Biochemist: How does a nanobody grip a helical surface where lysines and aspartates lie among leucines and serines? The target is a four helix bundle protein from the Parcubacteria group.

Target: MVETKRKILNFTDLIAYKSSHSLVLKVYEFSKKFPADERFALTNQIRRAAISITSNIAEGFSRQTSNDKSHFYCMAKGSLTELESQLLISKDLGYLNITDHSSLGDLLKDTARLISGLIRSANNR

Starting nanobody: DVQLQESGGGLVQAGGSLRLSCAASGSTDSIIIMGWWRQAPGKEREFVARIHLGGFTKLADSVKGRFTISIDSAENTLALQMNRLKPEDTAVYYCFAEDINEYWGQGTQVTVSS

A model of the two together, with the target as the first chain:
């Protein structure tokens, strides 16, 4: 078993945050190729949903009570589900090929597991 | 920038085992996903295995139960343990790593003889 003993000093130390950050960057990269007429529609919405994931993780990290932490981490998971829906739409419209959609889906699933871990950790305090 | 170096390939009898390693160097702080793809002569590159920084793994159906992907903490490297090797596992095996960009190694040959 490989386990690194890391100090969690900032939200950027959370593996859930690192995974979500990578997801945001990929969403921005893939959505650059969306049609220009989507700029203020799907492209805007998908990028906002992605950023909301990382924003809510950072907010939950900074909160002091279990209820506040859990609330923001649940909001992050909600934003991740919104992003999942938008990526499916992107694939079905032909803006995102099947291979890229599958790769993003794998990263989404891993990120969801990590956020669920944060929710459980917050509730056990 | 990230550089990937594979090692551990070679010739092995069917039923045998090999362990591939991949050392990553350079700007590795943002890498979330590492893994392995392979390419047999005349075929397209195919997915073998990947591991997420959080420890989550995915393996291709053709290698489940025989291959294990892990991080080797003693050598601080990515590893692919390949057991019960079959002639159809013969291919060049490529290490990959991913952040916003994709990085690929040069490949290492695995040959499984009957």
């Amino acid at each position: 078993m490989v386990e690194t003993k890391r100090k969690i000093l900032n939200f950027t130390d959370l593996i859930a945050y690192k995974s979500s950050h990578s997801l945001v960057l990929k969403v921005y990269e893939f959505s650059k190729k969306f049609p220009a007429d989507e700029r203020f529609a799907l492209t805007n919405q998908i990028r906002r949903a992605a950023i909301s994931i990382t924003s809510n993780i950072a907010e939950g990290f900074s909160r002091q009570t279990s209820n506040d932490k859990s609330h923001f981490y649940c909001m992050a998971k909600g934003s991740l589900t919104e992003l999942e829906s938008q990526l499916l739409i992107s694939k079905d419209l032909g803006y995102l090929n099947i291979t890229d959609h599958s790769s993003l889906g794998d990263l989404l699933k891993d990120t969801a597991r990590l956020i669920s871990g944060l929710i459980r950790s917050a509730n056990n305090r | 920038d990230v550089q990937l170096q594979e090692s551990g390939g070679g010739l092995v009898q069917a039923g045998g085992s090999l362990r591939l390693s991949c050392a990553a160097s350079g700007s590795t702080d943002s890498i979330i996903i590492m893994g392995w793809w392979r390419q047999a002569p005349g075929k397209e590159r195919e997915f073998v295995a990947r591991i997420h920084l959080g420890g989550f793994t995915k393996l291709a159906d053709s290698v489940k139960g025989r291959f294990t992907i892990s991080i080797d903490s003693a050598e601080n490297t990515l590893a692919l343990q390949m057991n019960r090797l079959k002639p159809e596992d013969t291919a060049v095996y490529y290490c990959f790593a991913e952040d916003i960009n994709e990085y690929w190694g040069q490949g290492t040959q695995v040959t499984v003889s009957s």

Structural biologist: It has to cover hydrophobic patches without leaving charges buried and unpaired. Every structure and binding effect here is a computational prediction, not a measurement. Numbering runs sequentially along each chain, without an antibody scheme. Replacements are always in the binder, and each variant is compared with the parent, the best design so far.

Biochemist: Do I32→L and R50→L reduce affinity for the target?

Structural biologist: Yes, predicted affinity falls sharply, and the parent stays. In CDR1, I32 rests against target K18; in CDR2, R50 forms a salt bridge with target D110. Leucine cannot supply that charge, but the variant has no reliable pose, so the cause is uncertain.

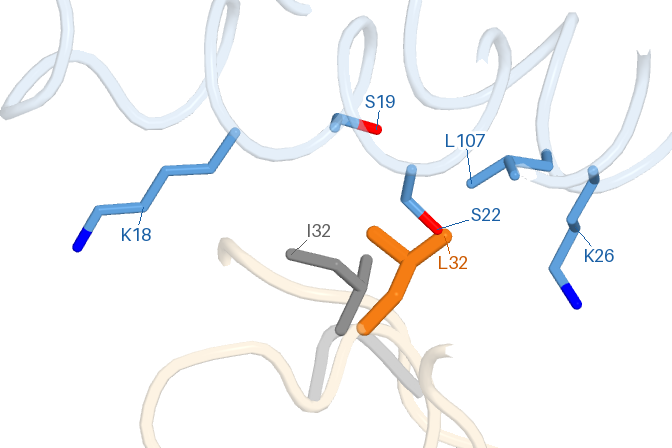
I32→L near target K18, S19 and S22, with the variant laid onto the parent's pose, old side chain gray, new orange and target residues blue. Here and below, any dashes link polar atoms that lie close in one sampled model; a bond that most other predictions lack is treated as absent in the text.

Biochemist: If I introduce N101→R and E102→R, does binding go down?

Structural biologist: No, predicted binding goes up, and this becomes the parent. Neither CDR3 position touches the target steadily, before or after. Added positive charge might suit the nearby acidic residues, but the contacts don't explain the gain.

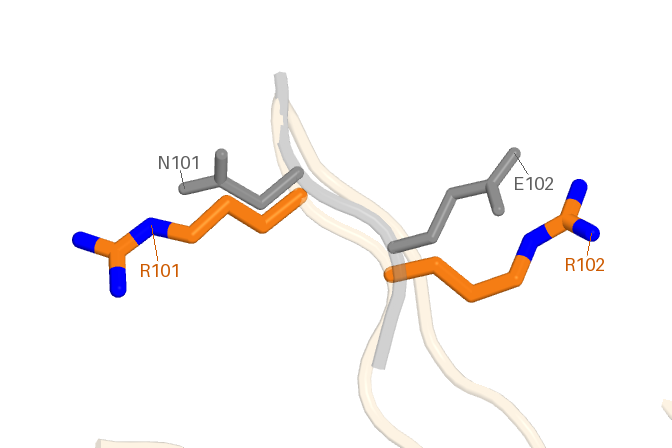
N101→R and E102→R, with no target residue close enough to draw.

Biochemist: Do I32→V and I100→A impair binding?

Structural biologist: No, they improve modelled binding, and both carry forward. V32 keeps target K18 and adds S22, while A100 in CDR3 still meets target L25. Smaller side chains may let the loops settle closer, though neither replacement can take sole credit.

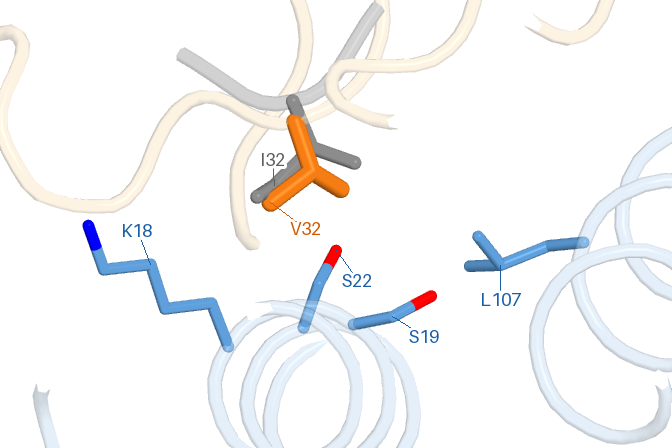
I32→V beside target K18, S19, S22 and L107.

Biochemist: Do G54→L and E98→T lower affinity?

Structural biologist: Yes, it is predicted to be far lower, with no dependable pose. In the parent, CDR2's G54 grazes target I15, and CDR3's E98 pairs with target K26. Leucine may crowd the loop, and threonine gives up the salt bridge.

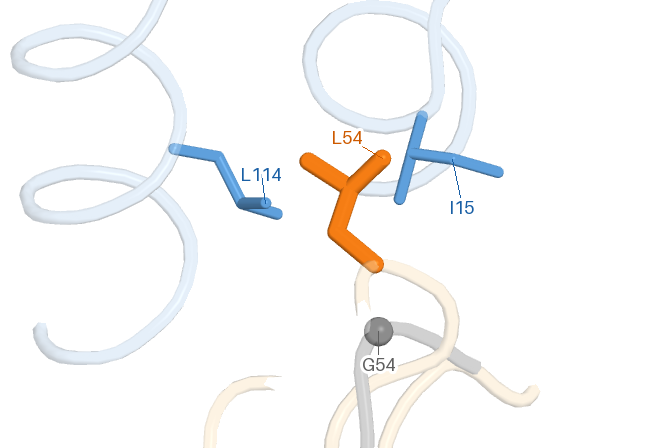
G54→L near target I15 and L114.

Biochemist: With F56→E and A100→H, does binding go down?

Structural biologist: Yes, computed binding drops steeply. CDR2's F56 lies across target D110, R113 and L114. Glutamate gains a salt bridge to R113, but loses L114 and puts negative charge beside D110, probably a poor exchange. H100 still touches target L25.

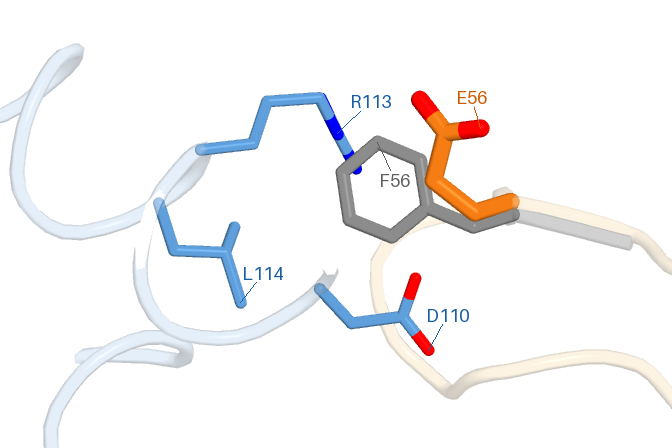
F56→E among target D110, R113 and L114.

Biochemist: Do V32→W and M34→L impair binding?

Structural biologist: Yes, it is severely impaired in the prediction, and no convincing pose emerges. Tryptophan may be too large for valine's place against target K18 and S22. M34 in CDR1 has no steady target contact, though replacing it could disturb the loop's support.

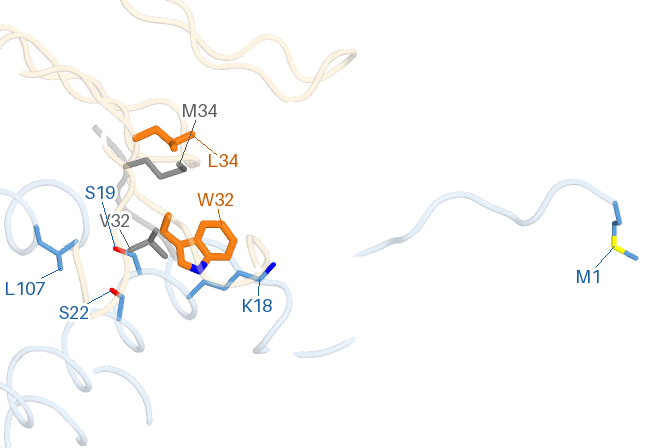
V32→W and M34→L, with target K18, S19, S22 and L107.

Biochemist: Do V32→H and I33→G reduce affinity?

Structural biologist: Yes, expected affinity falls a long way, again without a trustworthy pose. Histidine brings a polar ring to valine's spot by target K18 and S22. Glycine removes the side chain that brushes target L107 and D110, and may loosen CDR1.

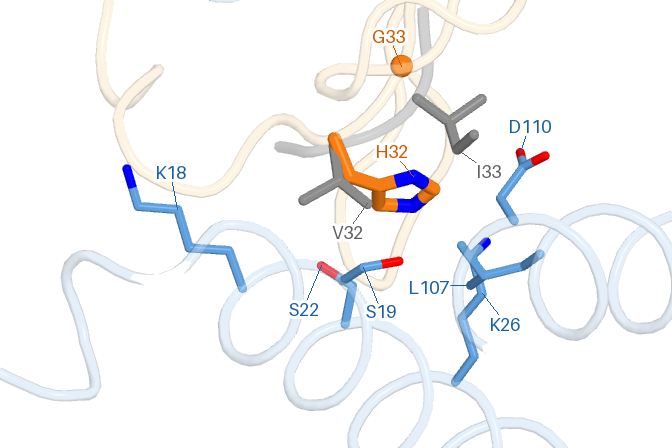
V32→H and I33→G near target K18, S22, L107 and D110.

Biochemist: If I introduce F56→V and R101→K, does binding go down?

Structural biologist: Yes, it drops heavily in the model. V56 keeps target D110 but no longer reaches R113 or L114, and K101 loses arginine's slight touch on target E29. I suspect the missing aromatic surface matters more.

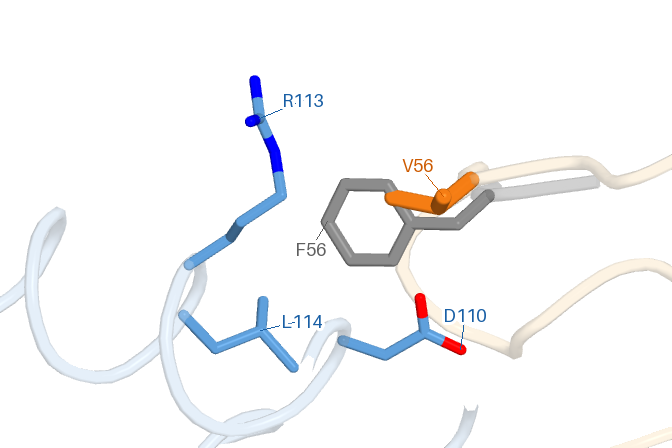
F56→V facing target D110, R113 and L114.

Biochemist: Do G54→R and G55→P impair binding?

Structural biologist: Yes, predicted binding is badly impaired, and the pose is unresolved. The parent's glycines only skim target I15 and V2, respectively. Their role may be conformational, since glycine permits backbone angles that other residues, especially proline, resist.

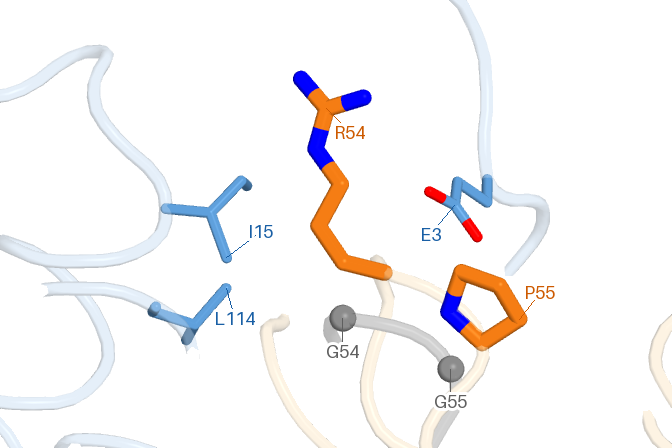
G54→R and G55→P near target E3, I15 and L114.

Biochemist: Do A100→I and R101→L reduce affinity?

Structural biologist: Yes, computed affinity is lower. Isoleucine touches target E29 as well as L25, but leucine gives up arginine's faint contact with E29. Losing positive charge near that acid may outweigh the extra packing.

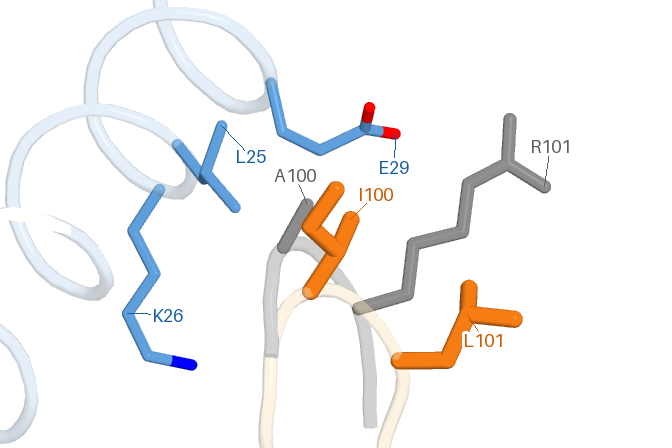
A100→I and R101→L beside target L25, K26 and E29.

Biochemist: With G54→D and G55→Y, does binding go down?

Structural biologist: Yes, predicted binding drops greatly. The light contacts with target I15 and V2 vanish, and binder V32 loses target S22. Binder H52 gains packing on target L107 and a hydrogen bond to D110, and binder L53 meets target I15. Those gains apparently cannot offset altering the glycine pair.

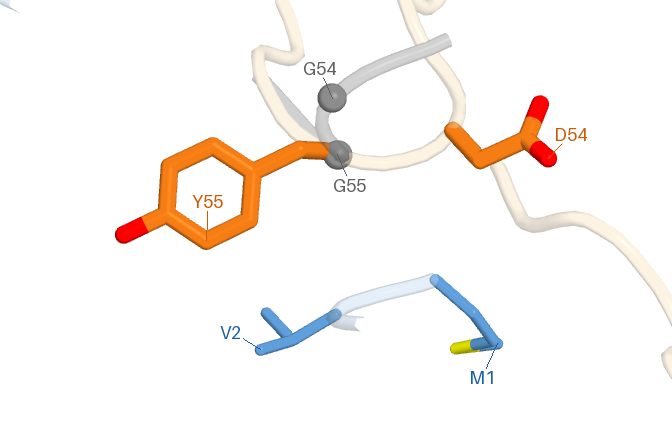
G54→D and G55→Y near target M1 and V2, with the old binder laid onto the new pose.

Biochemist: Do L53→I and A100→V impair binding?

Structural biologist: No, modelled binding is about the same, and the parent stays. In CDR2, L53 only grazes target K18, whereas isoleucine sits against I15 and K18. V100 adds target E29 to L25. The extra contact brings no evident benefit.

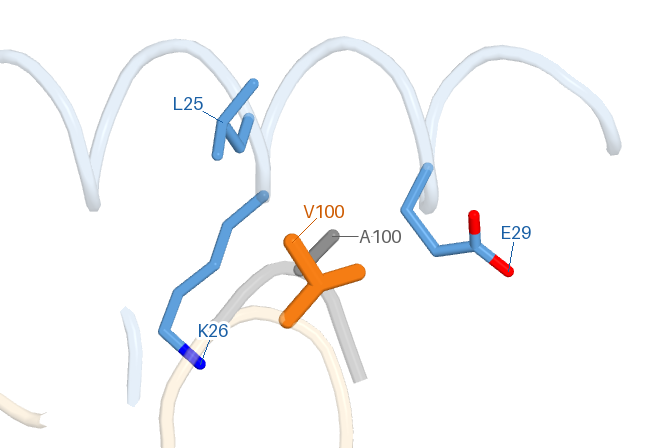
A100→V beside target L25, K26 and E29.

Biochemist: Do G54→A and D99→Q reduce affinity?

Structural biologist: No, they raise predicted affinity, giving a new parent. A54 lightly touches target L114 as well as I15, so a methyl group seems to fit. In CDR3, Q99 keeps aspartate's backbone hydrogen bond to target K26 while shedding a negative charge. Either could be responsible.

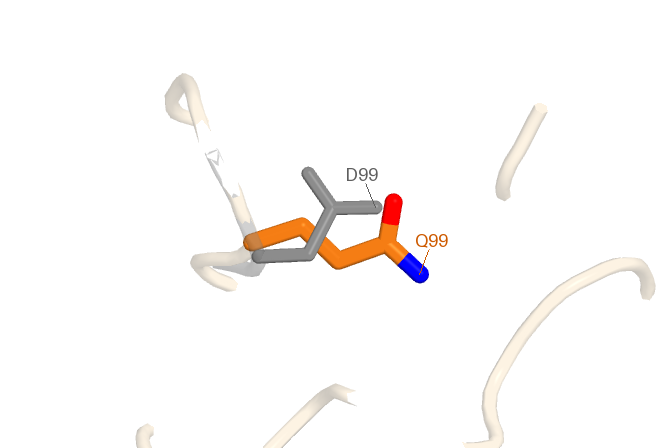
D99→Q, with no target residue close enough to draw.

Biochemist: If I introduce K58→H and A100→E, does binding go down?

Structural biologist: Yes, it is expected to drop sharply. CDR2's K58 forms a salt bridge with target D106; histidine keeps the packing and hydrogen-bonds to D110, but loses that bridge. E100 scarcely reaches target L25 and E29, which alanine rests against, perhaps because E29 repels it. Hydrogen bonds from binder R50 to target D106 and binder Q99 to target K26 also disappear.

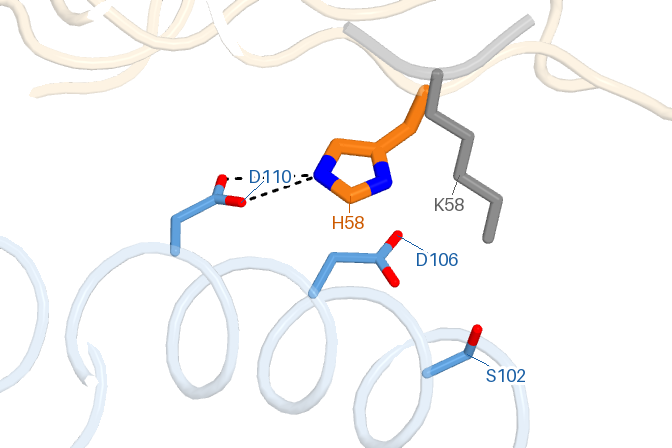
K58→H near target S102, D106 and D110.

Biochemist: Do R50→L and A54→G impair binding?

Structural biologist: Yes, computed binding is greatly impaired, and the pose shifts. Leucine loses arginine's salt bridge to target D110 and hydrogen bond to D106's backbone. G54 skims only target I15. Binder I33 leaves target L107, and Q99's backbone bond moves from target K26 to S22. Glycine served in earlier parents, so losing arginine is the likelier cause.

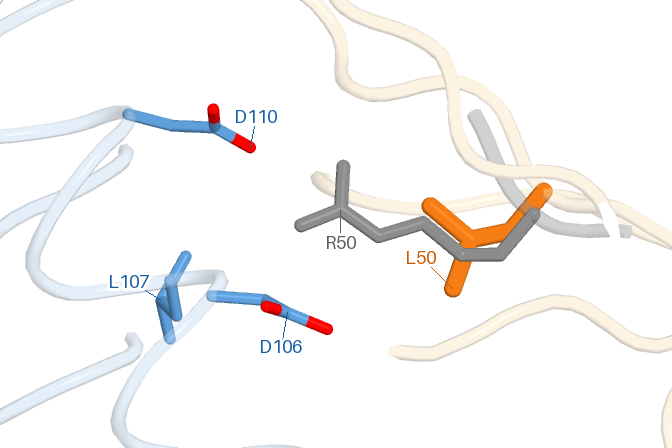
R50→L near target D106, L107 and D110.

Biochemist: Do L53→M and E98→T reduce affinity?

Structural biologist: Yes, predicted affinity declines. Methionine adds packing against target I15 and K18, but threonine touches target K26 without the salt bridge. The R50 and Q99 hydrogen bonds go too. A pose survives here, hinting that G54→L contributed to the earlier collapse with E98→T.

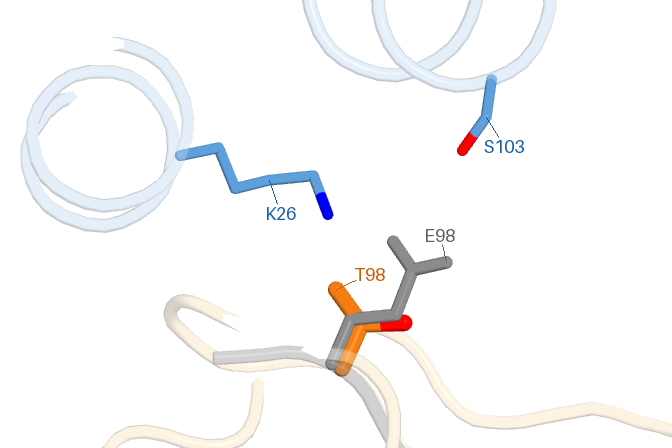
E98→T near target K26 and S103.

Biochemist: With F56→Y and E98→R, does binding go down?

Structural biologist: Yes, modelled binding drops steeply, with no credible pose. Arginine replaces the acid paired with target K26, which should turn attraction into repulsion. Tyrosine adds a hydroxyl to the ring covering target D110, R113 and L114, but its own effect cannot be separated.

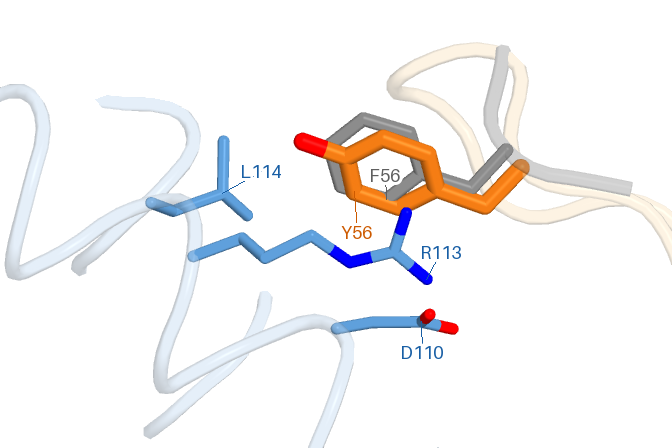
F56→Y beside target D110, R113 and L114.

Biochemist: Which design comes out best overall?

Structural biologist: The one carrying I32→V, G54→A, D99→Q, I100→A, N101→R and E102→R. It is predicted to bind far better than the start, with a confidently modelled interface.

Final nanobody: DVQLQESGGGLVQAGGSLRLSCAASGSTDSIVIMGWWRQAPGKEREFVARIHLAGFTKLADSVKGRFTISIDSAENTLALQMNRLKPEDTAVYYCFAEQARRYWGQGTQVTVSS

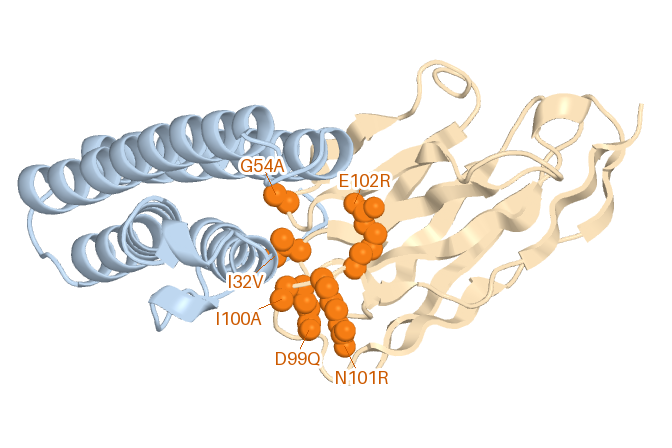
The whole final complex, with the target pale blue, the binder pale orange and side chains that differ from the start as orange spheres.

Biochemist: So what does this target want from a binder?

Structural biologist: The predictions favor matched charges around compact hydrophobic packing. Binder R50 pairs with target D110, K58 with D106, and E98 with K26. The binder's F56 ring covers target D110, R113 and L114, while its H52 hydrogen-bonds to target S19 and its I33 meets target L107.

Small side chains suit binder position 32, against target K18, S19 and S22, and position 100, against L25 and E29. They also suit position 54, with glycine kept at 55. CDR3 appears to prefer less negative charge beyond E98: a neutral Q99, then R101 against target E29 and R102 hydrogen-bonded to target S103.

Avoid breaking the salt bridges, removing the ring at binder position 56, adding bulk at 32, 54 or 55, or placing acids beside target D110 or E29. Because the replacements come in pairs, each single-position preference remains an inference.